Researcher: A proline sits in a loop just past a helix of our target, a bacterial Fido domain-containing protein, and its rigid ring stands out among polar neighbours. The target sequence is: MNNLINWTNEQLERKEIHPILLVSHFVYEFLSIHPFQDGNGRLSRLLTTLLLLQNEYLFVQYVSFENLIEKSKKEYYRALIDGQKNRNNENENIAGWIIYFLDRLKELTEKLDKKYKSLEEKRNYLSPRQKKIKEYVKDNQPVKFSDIANNFKEINKNTLKKDLQYMKRDKEIKALGERKGTVYIVDDENVLN

The starting design, a minibinder of 63 residues, is: GPRKVTPEELEGFAELLRTAQRAVGRPNEAKVQKLIRAAVEADMSLEDAATLFRVKINNALNQ

The two are predicted to dock like this:
């Protein structure tokens, strides 16, 4: 156990291996060591969250990532057992486990995307013009005012400025940076809460 | 005023995006460099740069 913690911390400090891969490896090793009679699954998921937070990952959705693992327990155990069957010899192969872990990350992002698209479809507070502007910003972000104006030449620039100001005030878009360099994005704040 | 993002911090955010891109099998260094340039040209705070890269990381993972 102490060797695993020391190795993982050393590798995180060296920055030669990506932290997501190190976290996936740590979880696999922790579960293979199986240091407690019960609760190893829950503790490994808590340690996953803590390790990701320690490496300043912006994805608070890893709480939701834990739920996806819980919902796919059969695949979870199969991937774990397949890696562990050769644990004590030179043929140990954790690729299946790493693929399982990355697939859960991809599934999480797909579910979050569907949730936000459903919420967008229910919104009726943006004008048809403003919806088109939002879609352009979302598809091309980060974008400057000049890029938006060039794409919507039929819209008067003063009208466009008012549209962007209303959309910013209603938190449909966000302005980043200062002055001439200011860019616009769509930031769905609920993703990281 | 808000603390400005450093080049080292921008490179840290860029590496997170590269990792997300590799995780979904769609590496795109041109997009990473474009975001770094946008953050520099906008003189972004740490908070604004973190927001920009967080949004783009989420986009990459949702492809």
């Amino acid at each position: 156990m102490n060797n695993l913690i020391n190795w993982t911390n050393e590798q995180l400090e060296r920055k030669e291996i990506h932290p997501i891969l190190l976290v996936s490896h740590f979880v696999y090793e922790f579960l293979s060591i199986h240091p407690f009679q019960d609760g190893n699954g829950r503790l490994s998921r808590l340690l996953t969250t803590l390790l990701l937070l320690q490496n300043e990952y912006l994805f608070v959705q890893y709480v939701s990532f834990e739920n996806l693992i819980e919902k796919s327990k059969k695949e979870y155990y199969r991937a774990l057992i397949d890696g562990q069957k050769n644990r004590n010899n030179e043929n140990e192969n954790i690729a299946g486990w790493i693929i399982y872990f990355l697939d859960r990350l991809k599934e999480l992002t797909e579910k979050l995307d569907k949730k936000y698209k459903s919420l967008e479809e229910k919104r009726n507070y943006l004008s048809p013009r403003q919806k088109k502007i939002k879609e352009y910003v979302k598809d091309n972000q980060p974008v400057k005012f000049s890029d938006i104006a060039n794409n919507f030449k039929e819209i008067n620039k003063n009208t466009l400025k008012k549209d962007l100001q209303y959309m910013k005030r209603d938190k449909e878009i966000k302005a980043l940076g200062e002055r001439k360099g200011t860019v616009y994005i769509v930031d769905d704040e609920n993703v990281l809460n | 005023g808000p603390r400005k993002v450093t080049p080292e911090e921008l490179e840290g955010f860029a590496e997170l995006l590269r990792t997300a891109q590799r995780a979904v099998g769609r590496p795109n260094e041109a997009k990473v460099q474009k975001l770094i340039r946008a953050a520099v040209e906008a003189d972004m705070s740490l908070e604004d740069a973190a927001t920009l890269f967080r949004v783009k990381i989420n986009n990459a993972l949702n492809q």

What kind of evidence do we have?

Modeller: Every structure and every change in binding here comes from computation, with nothing measured at the bench. Each candidate is compared with the parent, the best design up to that point. The starting design has no placement on the target that the model trusts.

Researcher: What does D to E at position 43 of the binder do?

Modeller: Predicted binding is about the same. The edit lengthens an acidic side chain in a loop while keeping its charge. Neither version docks convincingly, so there are no contacts to compare, and the parent stays.

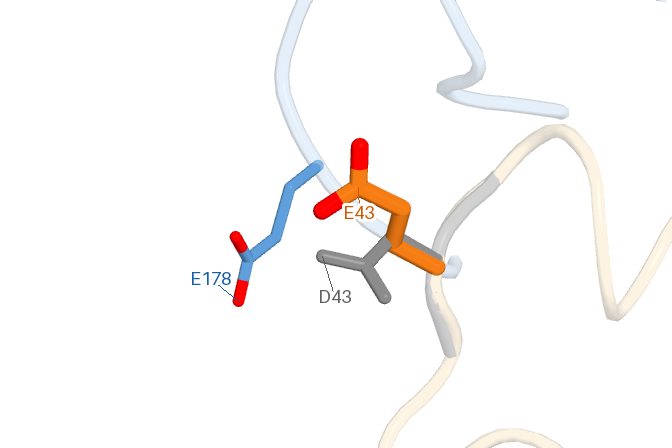
D to E at position 43 near target E178, with the old side chain gray, the new one orange and target residues blue. These views use one predicted model apiece and draw its polar contacts as dashes; the discussion ignores those that don't recur across predictions.

Researcher: What about A to Y at position 42, together with Q to W at position 63?

Modeller: That pair is expected to hurt, and is dropped. It puts large aromatic rings on the second helix and at the very end of the chain. With the placement still uncertain, no contact explains the result.

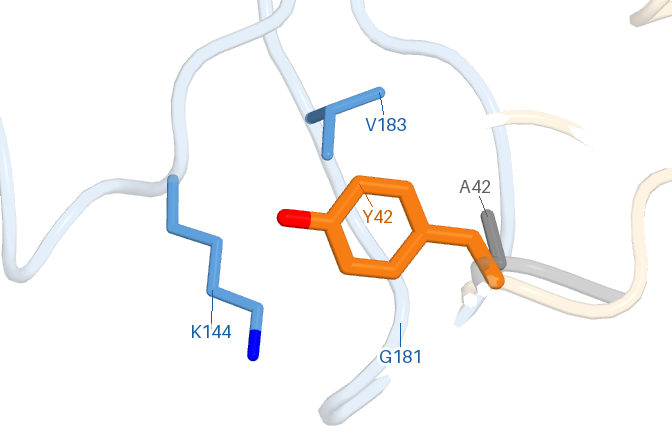
A to Y at position 42, with target K144, G181 and V183.

Researcher: And R to W at position 22?

Modeller: It makes no real predicted difference. A positive charge on the first helix gives way to an aromatic ring, but the binder still finds no definite site. We keep the parent.

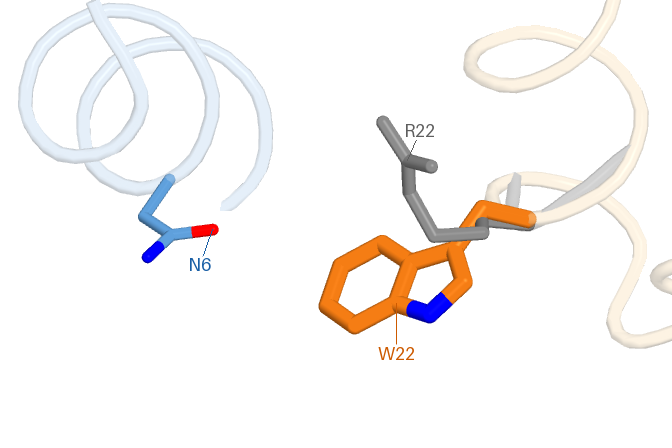
R to W at position 22, with target N6.

Researcher: How do V to W at position 55 and K to Q at position 56 fare?

Modeller: The candidate is predicted to bind more weakly. These neighbours on the third helix gain bulk and lose a charge, respectively. There is no dependable interface before or after, so I cannot say which matters, and neither is kept.

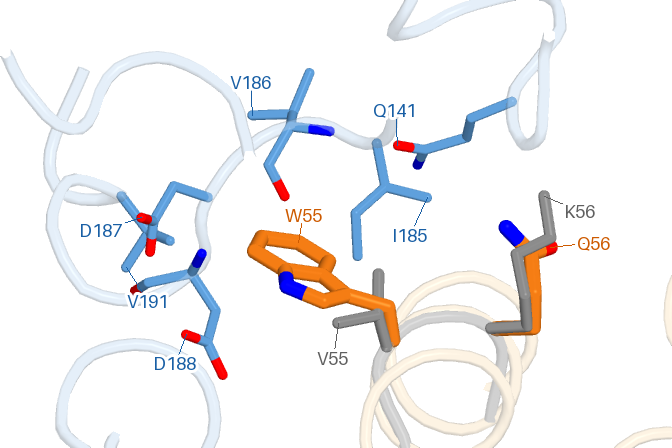
V to W at position 55 and K to Q at position 56, with target Q141, I185 and D187.

Researcher: Suppose we make A to Q at position 42 and L to N at position 61.

Modeller: That is a predicted loss, so the parent stands. Both edits replace nonpolar helical residues with amides, and asparagine generally suits a helix less well than leucine. The docking remains too uncertain to offer an explanation.

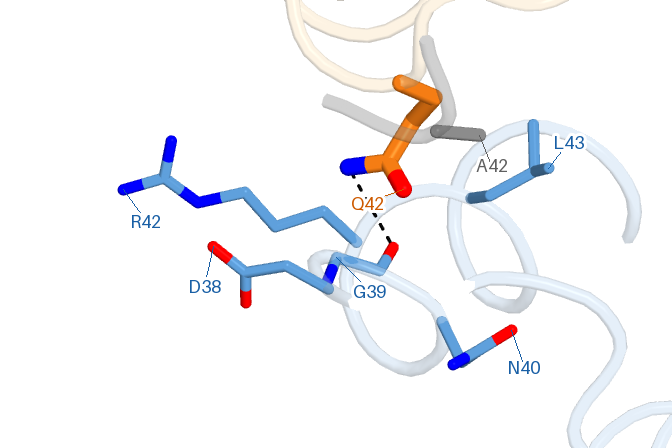
A to Q at position 42, with target D38, N40 and R42.

Researcher: What happens with K to M at position 56 and N to Q at position 59?

Modeller: The pair is expected to help, and this candidate becomes the parent. The binder now has a credible placement, with both new residues on its third helix meeting target Q141: M56 lies against it and Q59 forms a hydrogen bond to it. Methionine offers a flexible, uncharged surface, while glutamine carries its amide farther out than asparagine. Both are plausible reasons, but the edits arrive together and neither can take the credit alone.

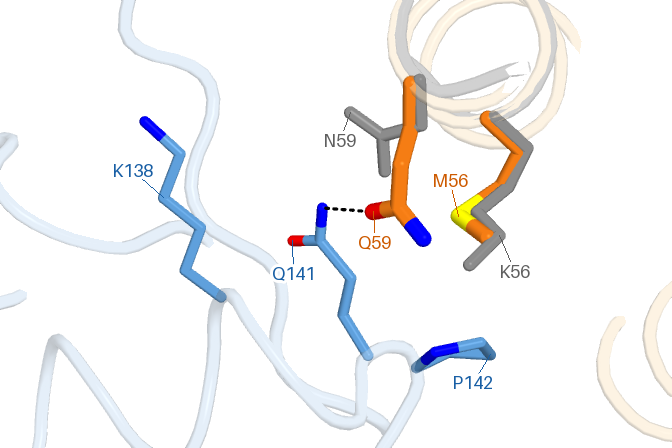
K to M at position 56 and N to Q at position 59, with target K138, Q141 and P142.

Researcher: What of A to G at position 42 with D to N at position 43?

Modeller: The prediction is essentially level, and the parent is retained. Binder A42 rests on target G181 and makes a backbone-to-backbone hydrogen bond with target E178. Glycine keeps that bond but gives up the packing. Next door, binder D43 sits close to the like charge of E178, whereas neutral N43 hydrogen bonds to it. The binder also shifts, and its Q59 reaches the backbone of target K138. The gains and losses may simply cancel.

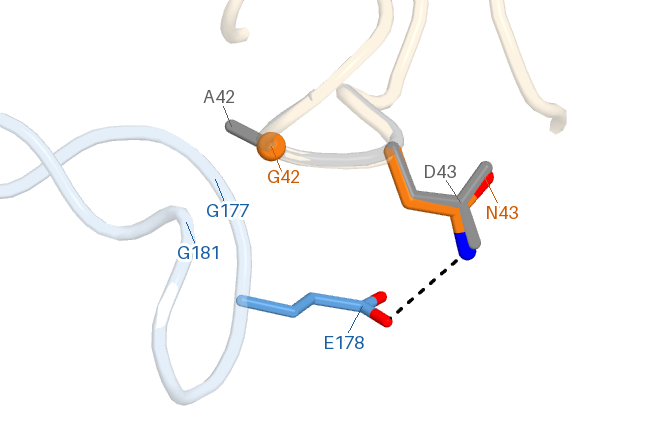
A to G at position 42 and D to N at position 43, with target G177, E178 and G181.

Researcher: What does F to Q at position 13 bring?

Modeller: A predicted gain, and we carry it forward. This position on the first helix has no lasting contact with the target as either residue. The binder shifts, however, and its D43 gains a salt bridge with target R179. The effect seems indirect, perhaps through how the helices sit together, and the contacts do not show why.

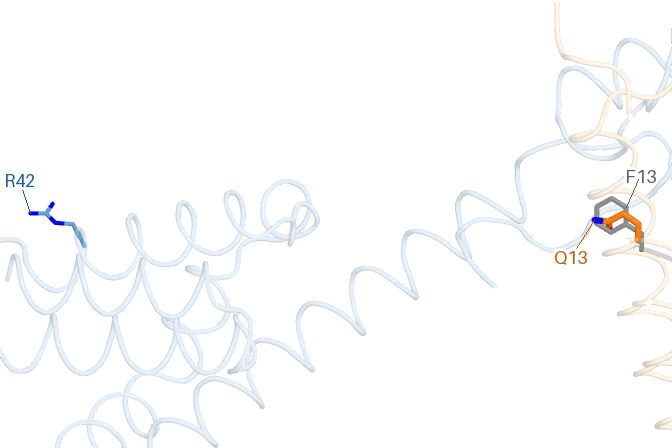
F to Q at position 13, with target R42.

Researcher: How about D to P at position 48 and L to M at position 52?

Modeller: This candidate is predicted to bind much more weakly and is discarded. In the parent, binder D48 lies against target L176 and hydrogen bonds to the backbone of G177, while binder L52 packs against target P142 and L176. After these edits to the third helix, the model can no longer place the binder reliably. Proline cannot reproduce aspartate's polar contact, and methionine changes the shape of a nonpolar one, so either could contribute.

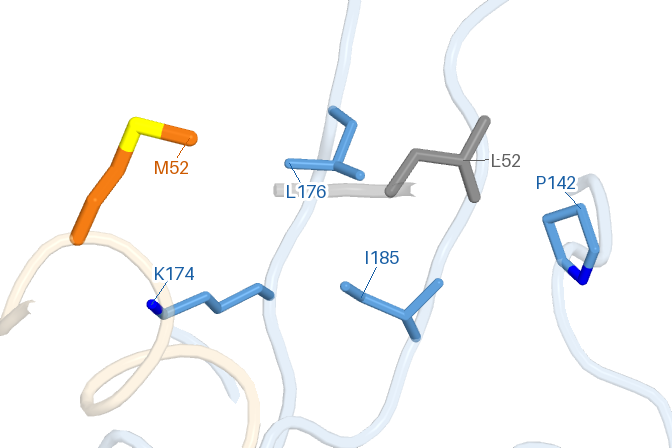
L to M at position 52, with target P142, K174, L176 and I185.

Researcher: And E to T at position 41 alongside L to W at position 52?

Modeller: The predicted loss is large, and the parent stays. Binder E41, on the second helix, forms a salt bridge with target K144, which short, neutral threonine cannot do. Tryptophan may also be too big for the space leucine fills by target P142 and L176. The whole placement becomes uncertain, leaving the two effects unseparated.

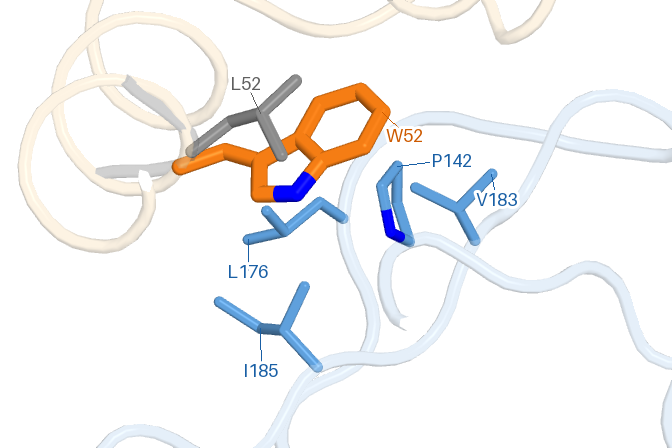
L to W at position 52, with target P142, L176, V183 and I185.

Researcher: What comes of L to F at position 35 and L to G at position 52?

Modeller: They are expected to hurt badly, and are not kept. Binder L35, on the second helix, touches target P142, and phenylalanine extends that contact to L176. But G52 only grazes target L176 and I185. The binder moves: its K34 gains contacts with target N140 and P142, its A38 meets target V183, and its D43 loses the bridge to R179. I infer that these additions cannot replace a well-fitted leucine, especially as glycine also tends to loosen a helix, though F35 could share the blame.

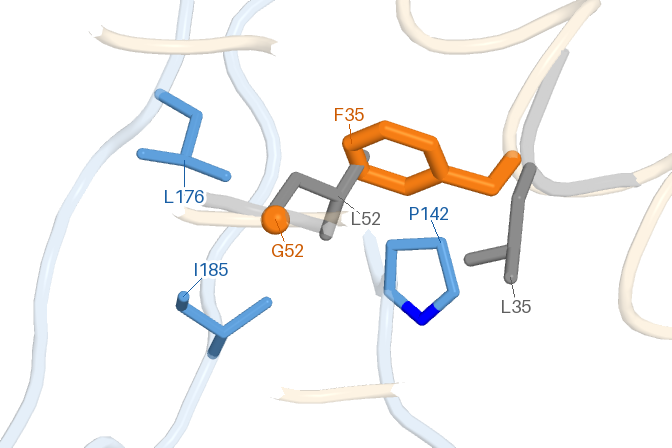
L to G at position 52 and L to F at position 35, with target P142, L176 and I185.

Researcher: What about R to Q at position 54 and V to I at position 55?

Modeller: Binding is predicted to be far weaker, so we stay with the parent. Binder R54 forms salt bridges with target D187 and E189, despite the nearby positive charge of K174. Glutamine holds no steady contact there. I55 packs against target I185 and D187 just as valine does, but binder Q59 loses its hydrogen bond to Q141. The missing charge is a likely cause, although the larger isoleucine might also nudge the helix.

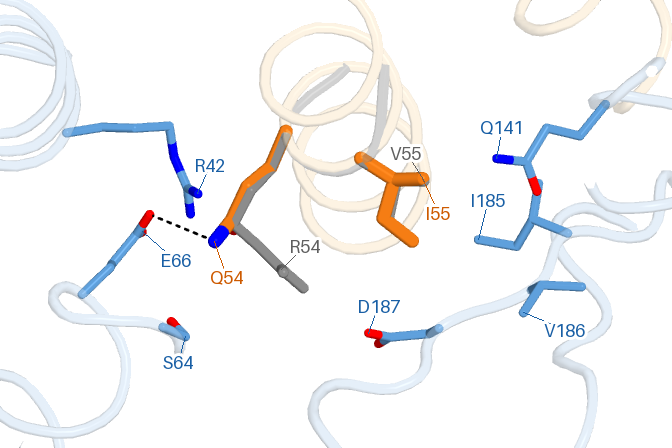
V to I at position 55 and R to Q at position 54, with target residues including Q141, I185 and D187.

Researcher: How does the model treat E to Q at position 41 with V to P at position 55?

Modeller: As a large predicted loss, with no trustworthy placement left. Glutamine keeps the size of binder E41 but lacks the charge that pairs with target K144. Proline replaces the valine lying on target I185 and D187, and in mid-helix it breaks the backbone hydrogen bonding. Either could be damaging, and both are dropped.

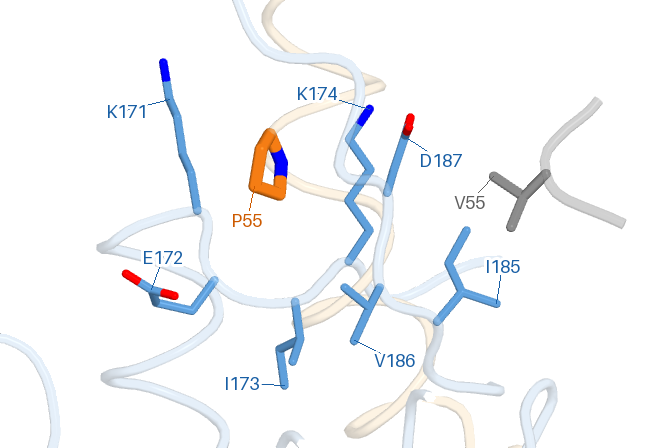
V to P at position 55, with target residues including K174, I185 and D187.

Researcher: What do L to R at position 16 and L to V at position 35 do?

Modeller: This candidate is predicted to bind more tightly and becomes the parent. Position 16, on the first helix, has no steady target contact either way. V35 only brushes target P142, where leucine packed against it. Yet binder A38 now packs on P142, and binder K31 and K34 hydrogen bond to the backbones of target Q141 and N140, respectively. The bridge from binder D43 to target R179 disappears. A smaller residue at 35 may let the second helix settle against this loop, but I cannot exclude a contribution from R16.

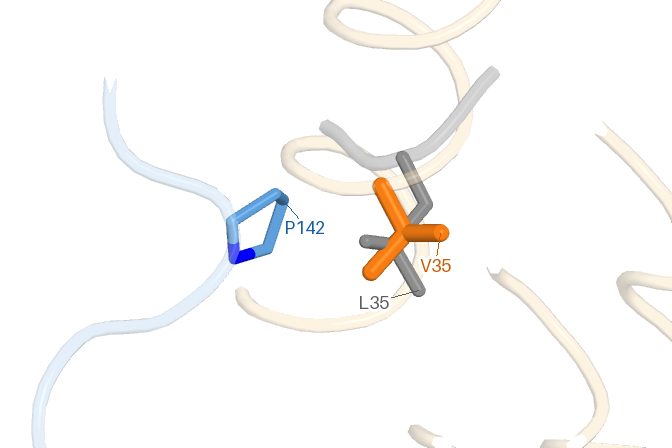
L to V at position 35, with target P142.

Researcher: What is the outcome of Q to F at position 13 with N to R at position 58?

Modeller: Predicted binding hardly changes, so the parent remains. Binder N58 has no steady partner, while R58 forms salt bridges with target D187 and E189, and the binder shifts. Position 13 stays out of contact. Restoring phenylalanine undoes an earlier predicted gain and might mask a benefit from arginine. Alternatively, R58 may add little at an acidic patch that binder R54 already serves.

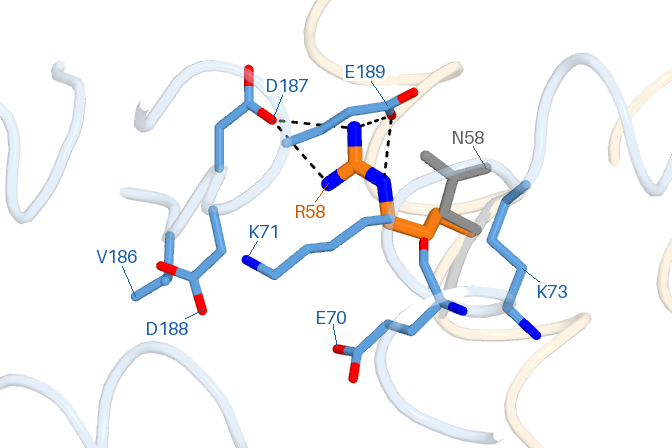
N to R at position 58, with target residues including D187, D188 and E189.

Researcher: What about D to P at position 48 by itself?

Modeller: It is expected to hurt severely and is set aside. The parent's D48 packs on target L176 and bonds to the backbone of G177, but with proline the binder has no reliable placement. So this edit alone is enough, probably through the lost hydrogen bond, an altered helix, or both. That leaves the effect of the earlier methionine at 52 unknown.

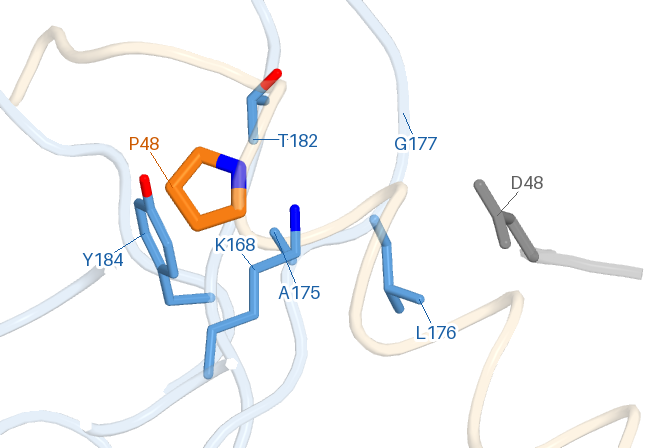
D to P at position 48, with target residues including A175, L176 and G177.

Researcher: And A to Y at position 42 with Q to N at position 59?

Modeller: The pair is a heavy predicted loss. Binder A42 nestles against target G177 and G181 and shares a backbone hydrogen bond with E178. Tyrosine packs on G181 and V183 instead, and that bond is gone. Binder Q59 hydrogen bonds to target Q141 and the backbone of K138, which the shorter asparagine scarcely reaches. Binder E41 also loses its bridge to target K144, and D43 no longer sits near the like charge of E178. Excess bulk at 42 and insufficient reach at 59 could both contribute. The parent stays.

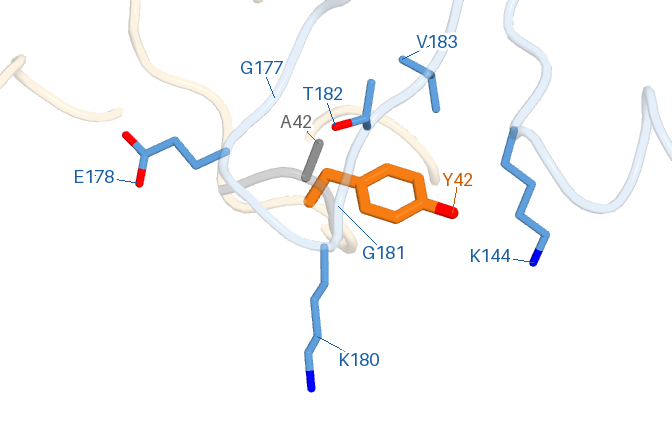
A to Y at position 42, with target residues including K144, G177, E178, G181 and V183.

Researcher: Which design comes out best overall?

Modeller: That parent, which is predicted to bind far more tightly than the start, with a confidently modelled interface. It carries F to Q at position 13, L to R at position 16, L to V at position 35, K to M at position 56 and N to Q at position 59. Its sequence is: GPRKVTPEELEGQAERLRTAQRAVGRPNEAKVQKVIRAAVEADMSLEDAATLFRVMINQALNQ

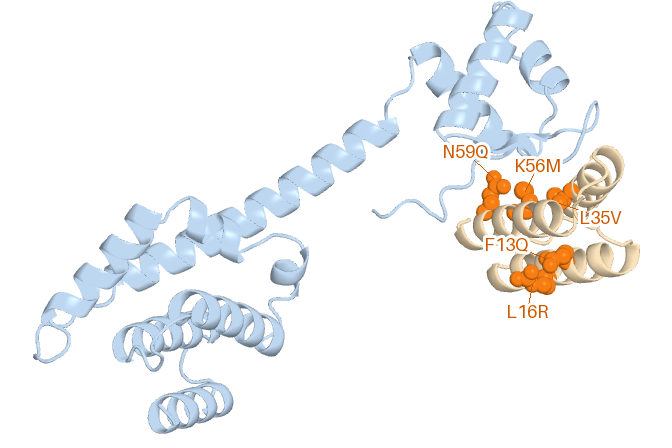
The final complex, with the target pale blue, the binder pale orange and side chains that differ from the start as orange spheres.

Researcher: What does this target want from a binder?

Modeller: The predictions favor a nonpolar centre fitted to target P142, L176 and I185. Binder L52 spans the first two and V55 covers the third, supported by A38 and M56 on P142 and by M44 and T51 on L176. Around that centre, they favor side chains that reach the target's backbone: binder K31 to Q141, K34 to N140, D48 to G177, and Q59 to K138, with Q59 and M56 also engaging Q141. Complementary charges line the edges, with binder E41 facing target K144, R54 facing D187 and E189, and K4 facing E178.

They also favor a small residue at binder position 42, where the backbones meet, and valine at 35 in combination with arginine at 16. Proline at 48 is the clearest thing to avoid. With less certainty, because those edits come in pairs, the predictions also argue against proline at 55, replacing L52, bulk at 42, shortening Q59, and removing the charge at 41 or 54.